The target is a PemK/MazF family toxin from a type II toxin-antitoxin system.

Target sequence: MNKGEIILVTFPFTDLSGSKLRPALVLAADRDDVTVAFITTNLQQVNNTDMFVQKSTTNGLKKDSIVKLNKIATLDYSLIMGSVGLLVENELKEVDRKLLLIFNIKDS

Starting nanobody binder: QLQLVESGGGLVQAGGSMRLSCAASGSVAGHLVGWHRQAPGKQRELVAAINNERIDYDDSVKGRFTISRDNTKNTVYLQMNSLKVEDTAVYYCARVEYDDEYYLYWGQGTQVTVSS

Predicted structure:
Amino acid sequence: MNKGEIILVTFPFTDLSGSKLRPALVLAADRDDVTVAFITTNLQQVNNTDMFVQKSTTNGLKKDSIVKLNKIATLDYSLIMGSVGLLVENELKEVDRKLLLIFNIKDS
Amino acid sequence: QLQLVESGGGLVQAGGSMRLSCAASGSVAGHLVGWHRQAPGKQRELVAAINNERIDYDDSVKGRFTISRDNTKNTVYLQMNSLKVEDTAVYYCARVEYDDEYYLYWGQGTQVTVSS
């Protein structure tokens, strides 16, 4: 798992024959865990740290979406179902700028 | 109703090879399809996944396992080489469907037993 990948993650609650999944953006990964920002199609209540992403075959999103860069979680690899795509370089640069804003880090 | 049927499991000696098949009742092209496994006393874990040209492997199987698909047969394969006793598990096929949300569907599983 590499920064910039868009992955599908499961919740531990399943019913019937299927589980609901959510897309997430990989921010960091190590041997034990993956740190992600969750992705939503709810375009209401957009914050200045949110990042709009238009659906594409490159990113694998099925709808235009918002990366909620303030909704960060560290997940066990057992929750990951696979990668559907990746952000491109310009989008990753915007991610980095917004993460600096969220964590109050100044770019000198 | 989407159905996934695994086959090809069984008993194999350590160092051996085995090929699992997952026949789907619908198309596998354009869908995230993968293999997961559950060893006794452990949680189910991702082994390998394929979505279009993107392939993901768990680190424990990289270089030993290969996922592939045949879109004309709606079938996904897992070629398992250099098998270890720790690969012993029930192997499940899974397919993601998008219908306003992302949903994961499972097959019934096939047992793989690796003997030393």

Every structure and binding outcome here is a prediction from a modeled interface, with nothing measured.

What does R54S do in the binder's CDR2 loop? It is predicted to be harmless, and the starting design remains the baseline. Arginine rests against the target's strand residues G85 and L86, while serine finds no lasting partner, so those contacts seem dispensable.

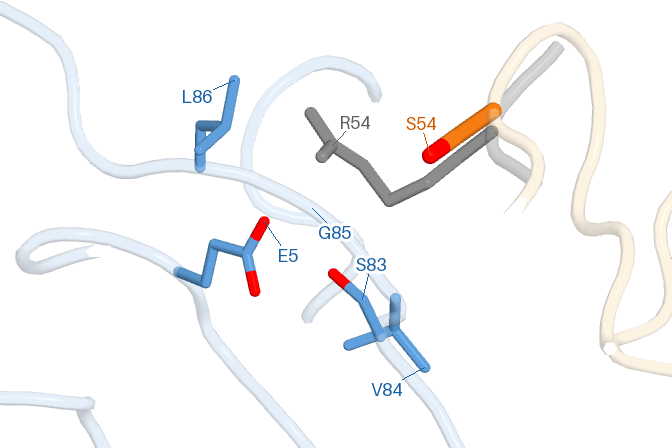
R54S beside target G85 and L86, with the old side chain in gray, the new one in orange and target residues in blue. The close-ups each come from a single predicted structure, whose polar contacts are dashed; the text follows the consensus of the predictions, so the two can differ.

How about Y103Q and Y105Q in CDR3? Computed binding holds level, and neither is kept. The tyrosines give up contacts with target K20, S17 and G18, and Q103 only grazes target S19. Binder E101 gains a salt bridge to target K20, which may compensate.

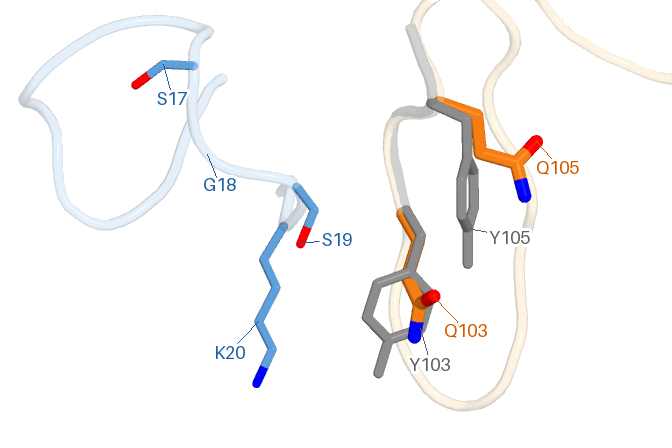
Y103Q and Y105Q alongside target S17 through K20.

What happens with Y102Q, also in CDR3? Predicted binding is far weaker. The tyrosine nestles against target L8, L21, P23 and K62, with hydrogen bonds to the backbones of L21 and K62. The glutamine variant cannot be placed reliably, but losing a ring from this largely hydrophobic patch is a plausible cause.

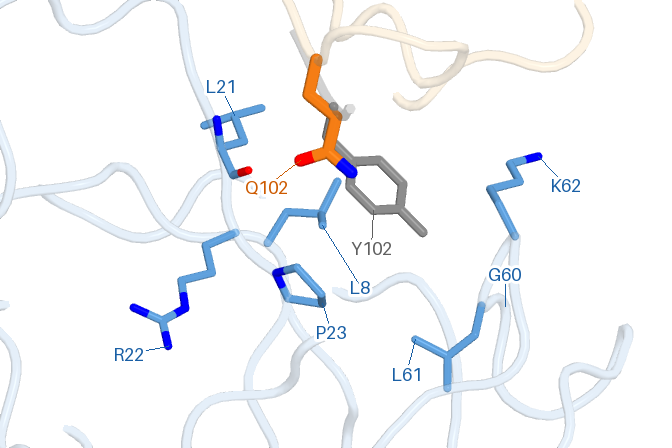
Y102Q among target L8, L21, P23 and K62.

And Y102R together with Y105F? The pair is computed to be unfavorable. The variant's position on the target is uncertain, so its contacts cannot be read. Charged arginine may suit the patch around target L8 and L21 poorly, though this round cannot separate the two changes.

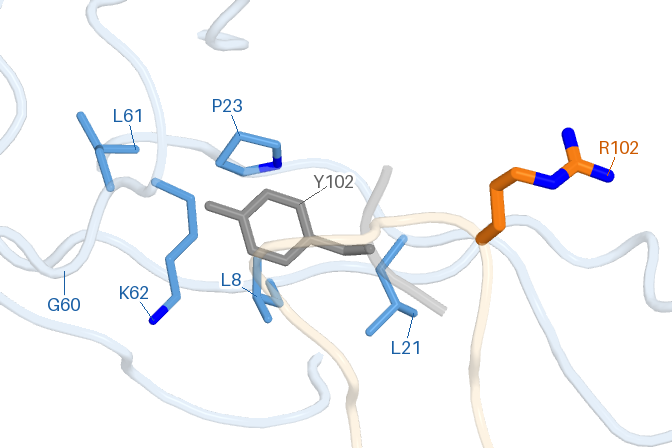
Y102R overlaid on the baseline's pose, near target L8, L21 and P23.

What comes of pairing D56N in CDR2 with Y102W? Predicted binding is stronger, and this becomes the baseline. Asparagine keeps the hydrogen bond to the target's S83 backbone while removing a negative charge near target E5. Tryptophan keeps the backbone bond to target L21 and reaches V84, though the P23 contact and K62 hydrogen bond drop out in this model. Less repulsion, a broader ring or both could be responsible.

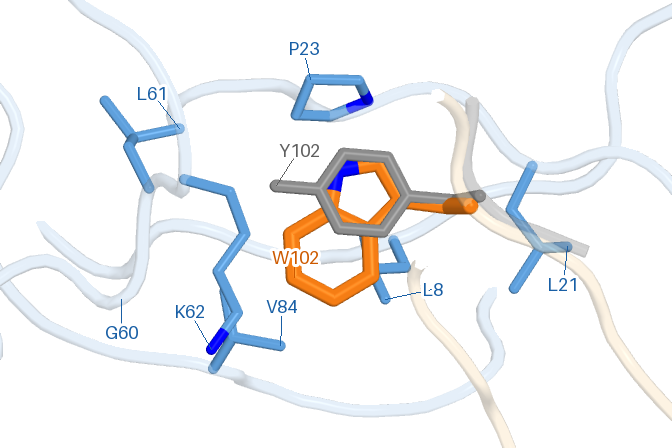
Y102W with target L8, L21, K62 and V84.

How do V33M in CDR1 and L104A in CDR3 fare? Computed binding goes up, so both carry forward. Neither residue at binder position 33 holds a contact with the target. Alanine retains leucine's backbone hydrogen bond to target S19 but lets go of target M81, which binder L32 now touches. These contacts do not clearly explain the gain.

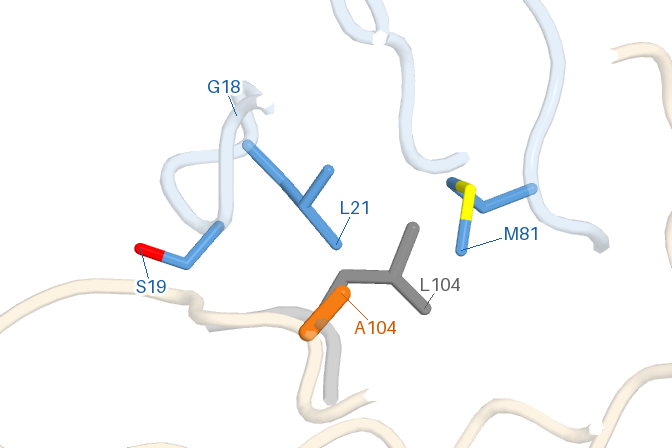
L104A near target S19, L21 and M81.

What if R54V comes with W102L? The predicted effect is strongly negative. Valine loses target G85 and L86, while leucine keeps the backbone bond to target L21 but no longer reaches L8, K62 or V84. Since R54S is tolerated, the missing ring is the likelier cause.

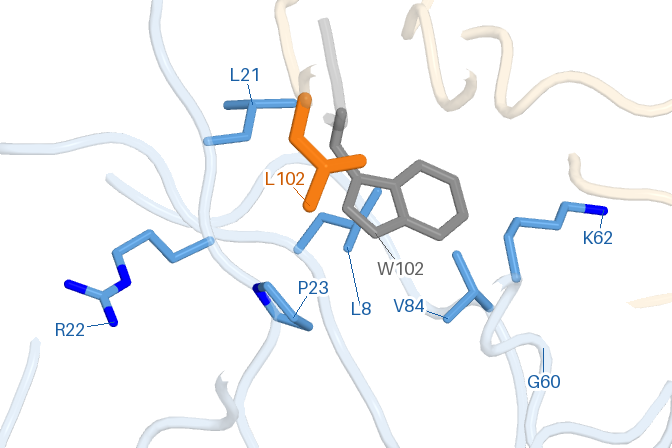
W102L amid target L8, L21, P23 and V84.

What does N56M do alone? It is predicted to be helpful and joins the baseline. Methionine trades the hydrogen bond to the target's S83 backbone for close contact with G82 and S83, while still touching target M1. A flexible, nonpolar side chain apparently suits this strand surface better than a polar amide.

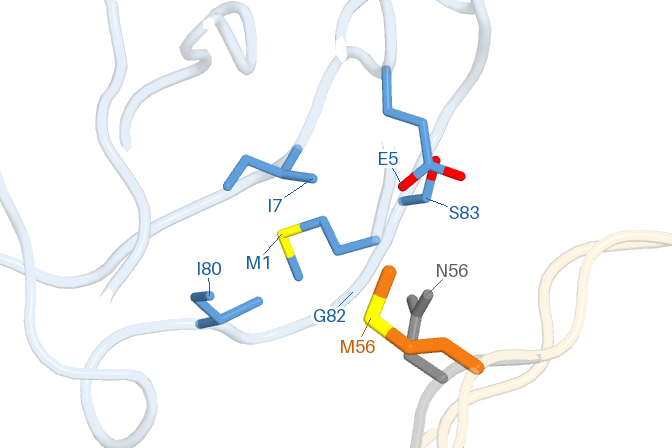
N56M next to target M1, E5, G82 and S83.

Do E101G and Y103F in CDR3 make a difference? Predicted binding is about the same, so the baseline stands. Glycine gives up glutamate's contact with target K20, whereas phenylalanine leans on that lysine as tyrosine does. Neither the acid nor the hydroxyl looks essential.

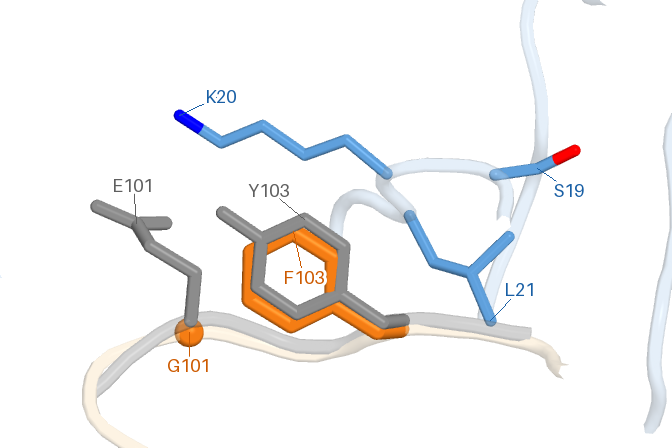
E101G and Y103F by target S19, K20 and L21.

Where do the CDR3 changes Y98D and W102S lead? Computed binding goes down sharply. In the baseline, Y98 lies against target K62, and W102 covers the patch around target L8, L21, P23 and V84. No trustworthy arrangement emerges for the variant, but two small polar side chains probably cannot replace that much ring surface.

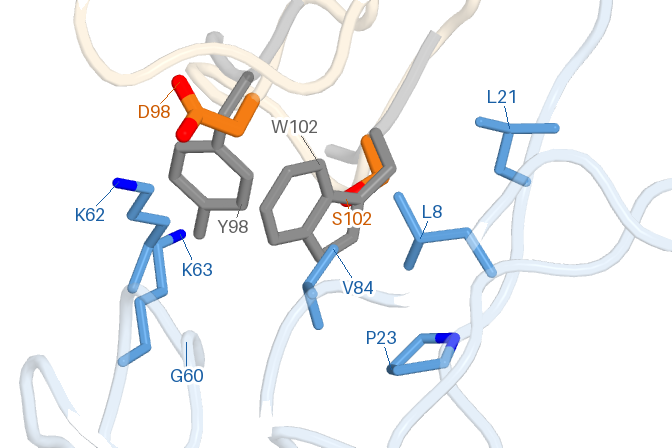
Y98D and W102S with target L8, L21, K62 and K63.

What about Y103T on its own? The predicted effect is neutral, and tyrosine stays. Threonine touches target S19 instead of K20, suggesting that this position, unlike its neighbor at 102, can do without a ring.

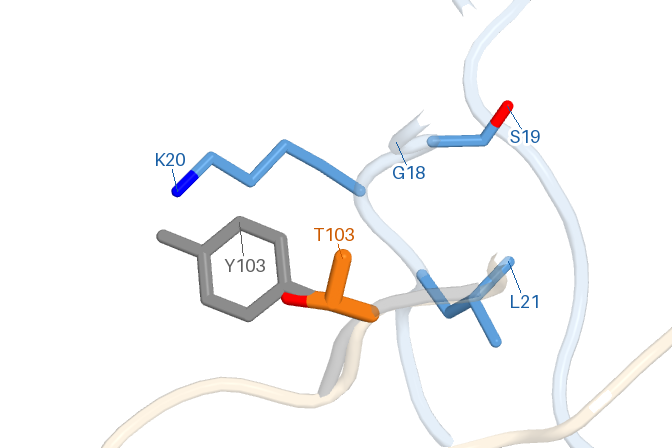
Y103T beside target S19 and K20.

How does Y98D behave alongside E101Q? Predicted binding is weaker. Aspartate forms a salt bridge with target K62, while glutamine only brushes target K20. Given the earlier tolerance of E101G, the likely lesson is that the charge pair cannot replace a ring lying along lysine's hydrocarbon stem.

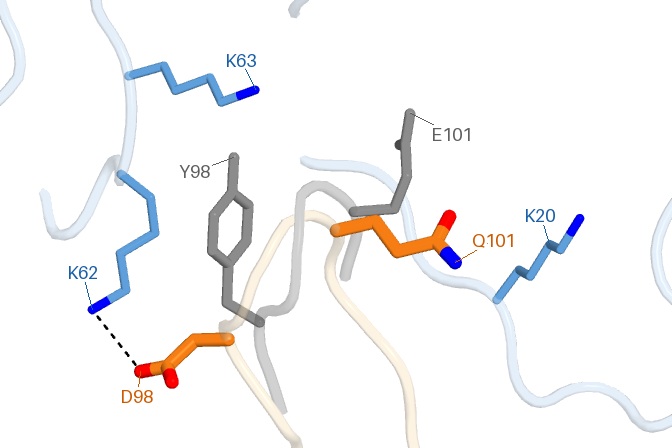
Y98D and E101Q near target K20, K62 and K63.

What follows from D100E and Y103L in CDR3? They are predicted to be harmless, but are not adopted. Glutamate loses aspartate's salt bridge to target K63, and leucine maintains the contact with target K20. That bridge appears to contribute little, as is common for charge pairs exposed to water.

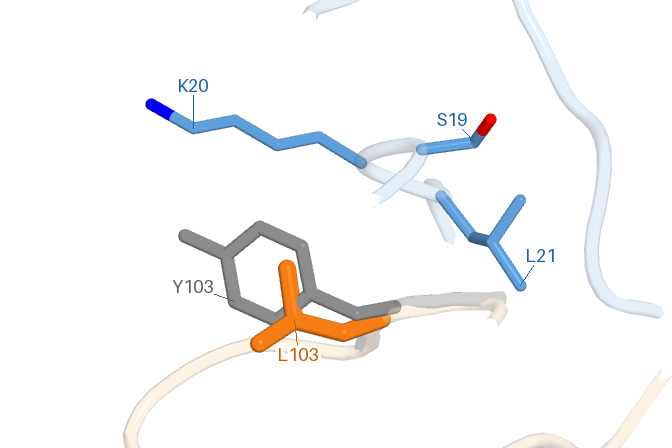
Y103L alongside target S19, K20 and L21.

What is the effect of A104Y? It is computed to be unfavorable. Tyrosine adds contacts with target T10, G18 and M81, including a hydrogen bond to G18's backbone. Meanwhile, binder R54 loses target L86 and binder Y103 loses target K20. The bulky ring may shift the fit at a cost that outweighs its new contacts.

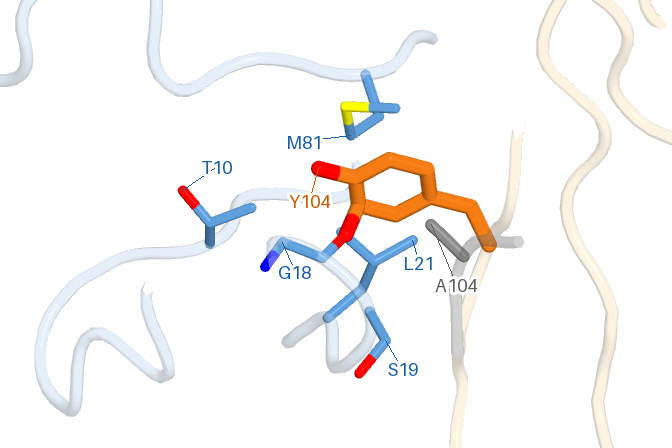
A104Y among target T10, G18, S19 and M81.

What if M56D and W102Y restore the starting residues at these positions? Computed binding goes down. Hydrogen bonds from these positions to the target's S83 and K62 backbones return, but aspartate again sits near the negative charge of target E5, and tyrosine misses target V84. Either could contribute to the decline.

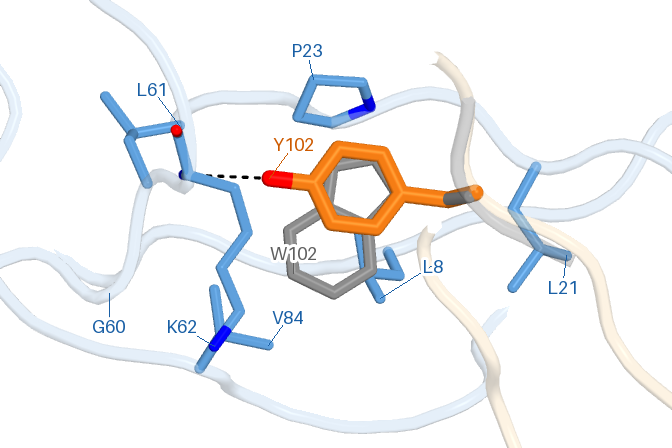
W102Y with target L8, L21, K62 and V84.

How do Y98L and Y103F work together? They are predicted to be very harmful. Leucine still touches target K62, and phenylalanine meets target G18, S19 and K20, so the contacts leave the drop unexplained. Y103F is tolerated in an earlier round, which points toward the loss of the ring at binder position 98.

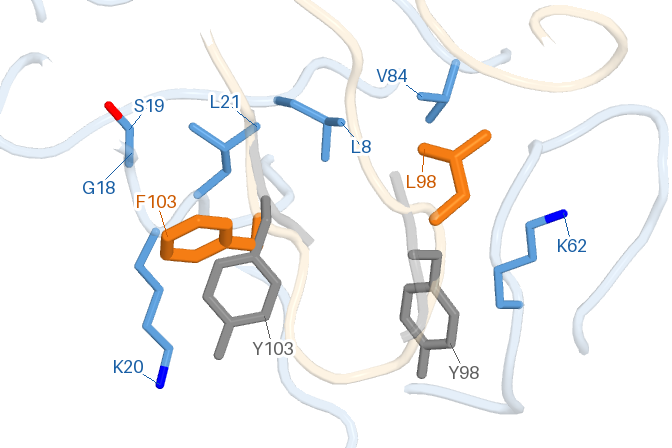
Y98L and Y103F near target G18, S19, K20 and K62.

And Y98F with D100A? Computed binding is essentially unchanged, and the baseline stays. Phenylalanine lies against target K62 and K63, while alanine forfeits the K63 salt bridge. This fits the idea that the ring at binder position 98 matters more than its hydroxyl or the nearby charge.

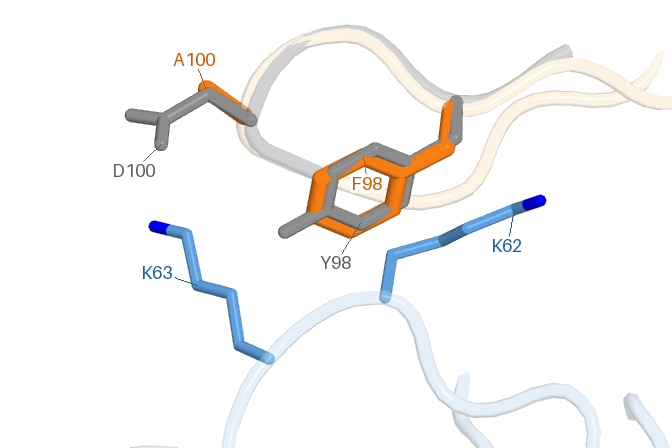
Y98F and D100A beside target K62 and K63.

The best design overall carries V33M, D56M, Y102W and L104A. Its predicted binding is far stronger than the starting design's, and its interface is modeled with confidence.

Final sequence: QLQLVESGGGLVQAGGSMRLSCAASGSVAGHLMGWHRQAPGKQRELVAAINNERIMYDDSVKGRFTISRDNTKNTVYLQMNSLKVEDTAVYYCARVEYDDEWYAYWGQGTQVTVSS

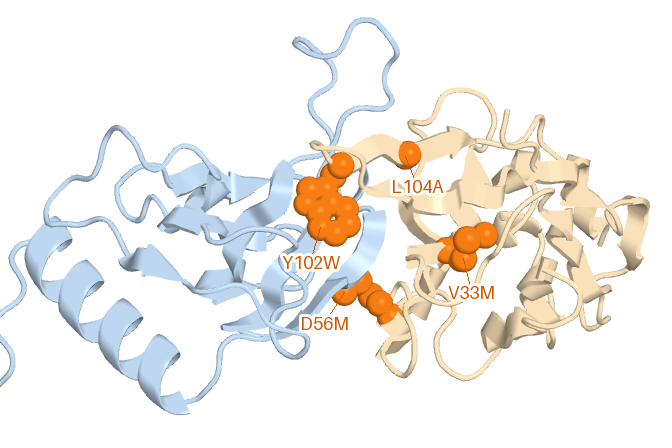
The whole final complex, with the target in pale blue, the binder in pale orange and side chains that differ from the start as orange spheres.

What does this target want from a binder? Above all, the predictions favor aromatic rings at binder positions 102 and 98. Tryptophan at 102 spans target L8, L21, P23, K62 and V84, while tyrosine or phenylalanine at 98 lies against target K62. Backbone hydrogen bonds from binder positions 102 and 104 to target L21 and S19 fasten CDR3 along a target loop.

At binder position 56, the predictions favor uncharged methionine against target M1, G82 and S83, and at 104 they prefer small alanine to tyrosine. Binder M33 arrives together with that alanine, so its own contribution is unknown. Binder positions 54, 100, 101, 103 and 105 appear more forgiving.

The models argue against replacing either key ring with a polar, charged or aliphatic side chain, and probably against placing an acid near target E5. They also caution against judging a change by its new salt bridge or hydrogen bond, since variants here gain both kinds of contact and still have weaker predicted binding.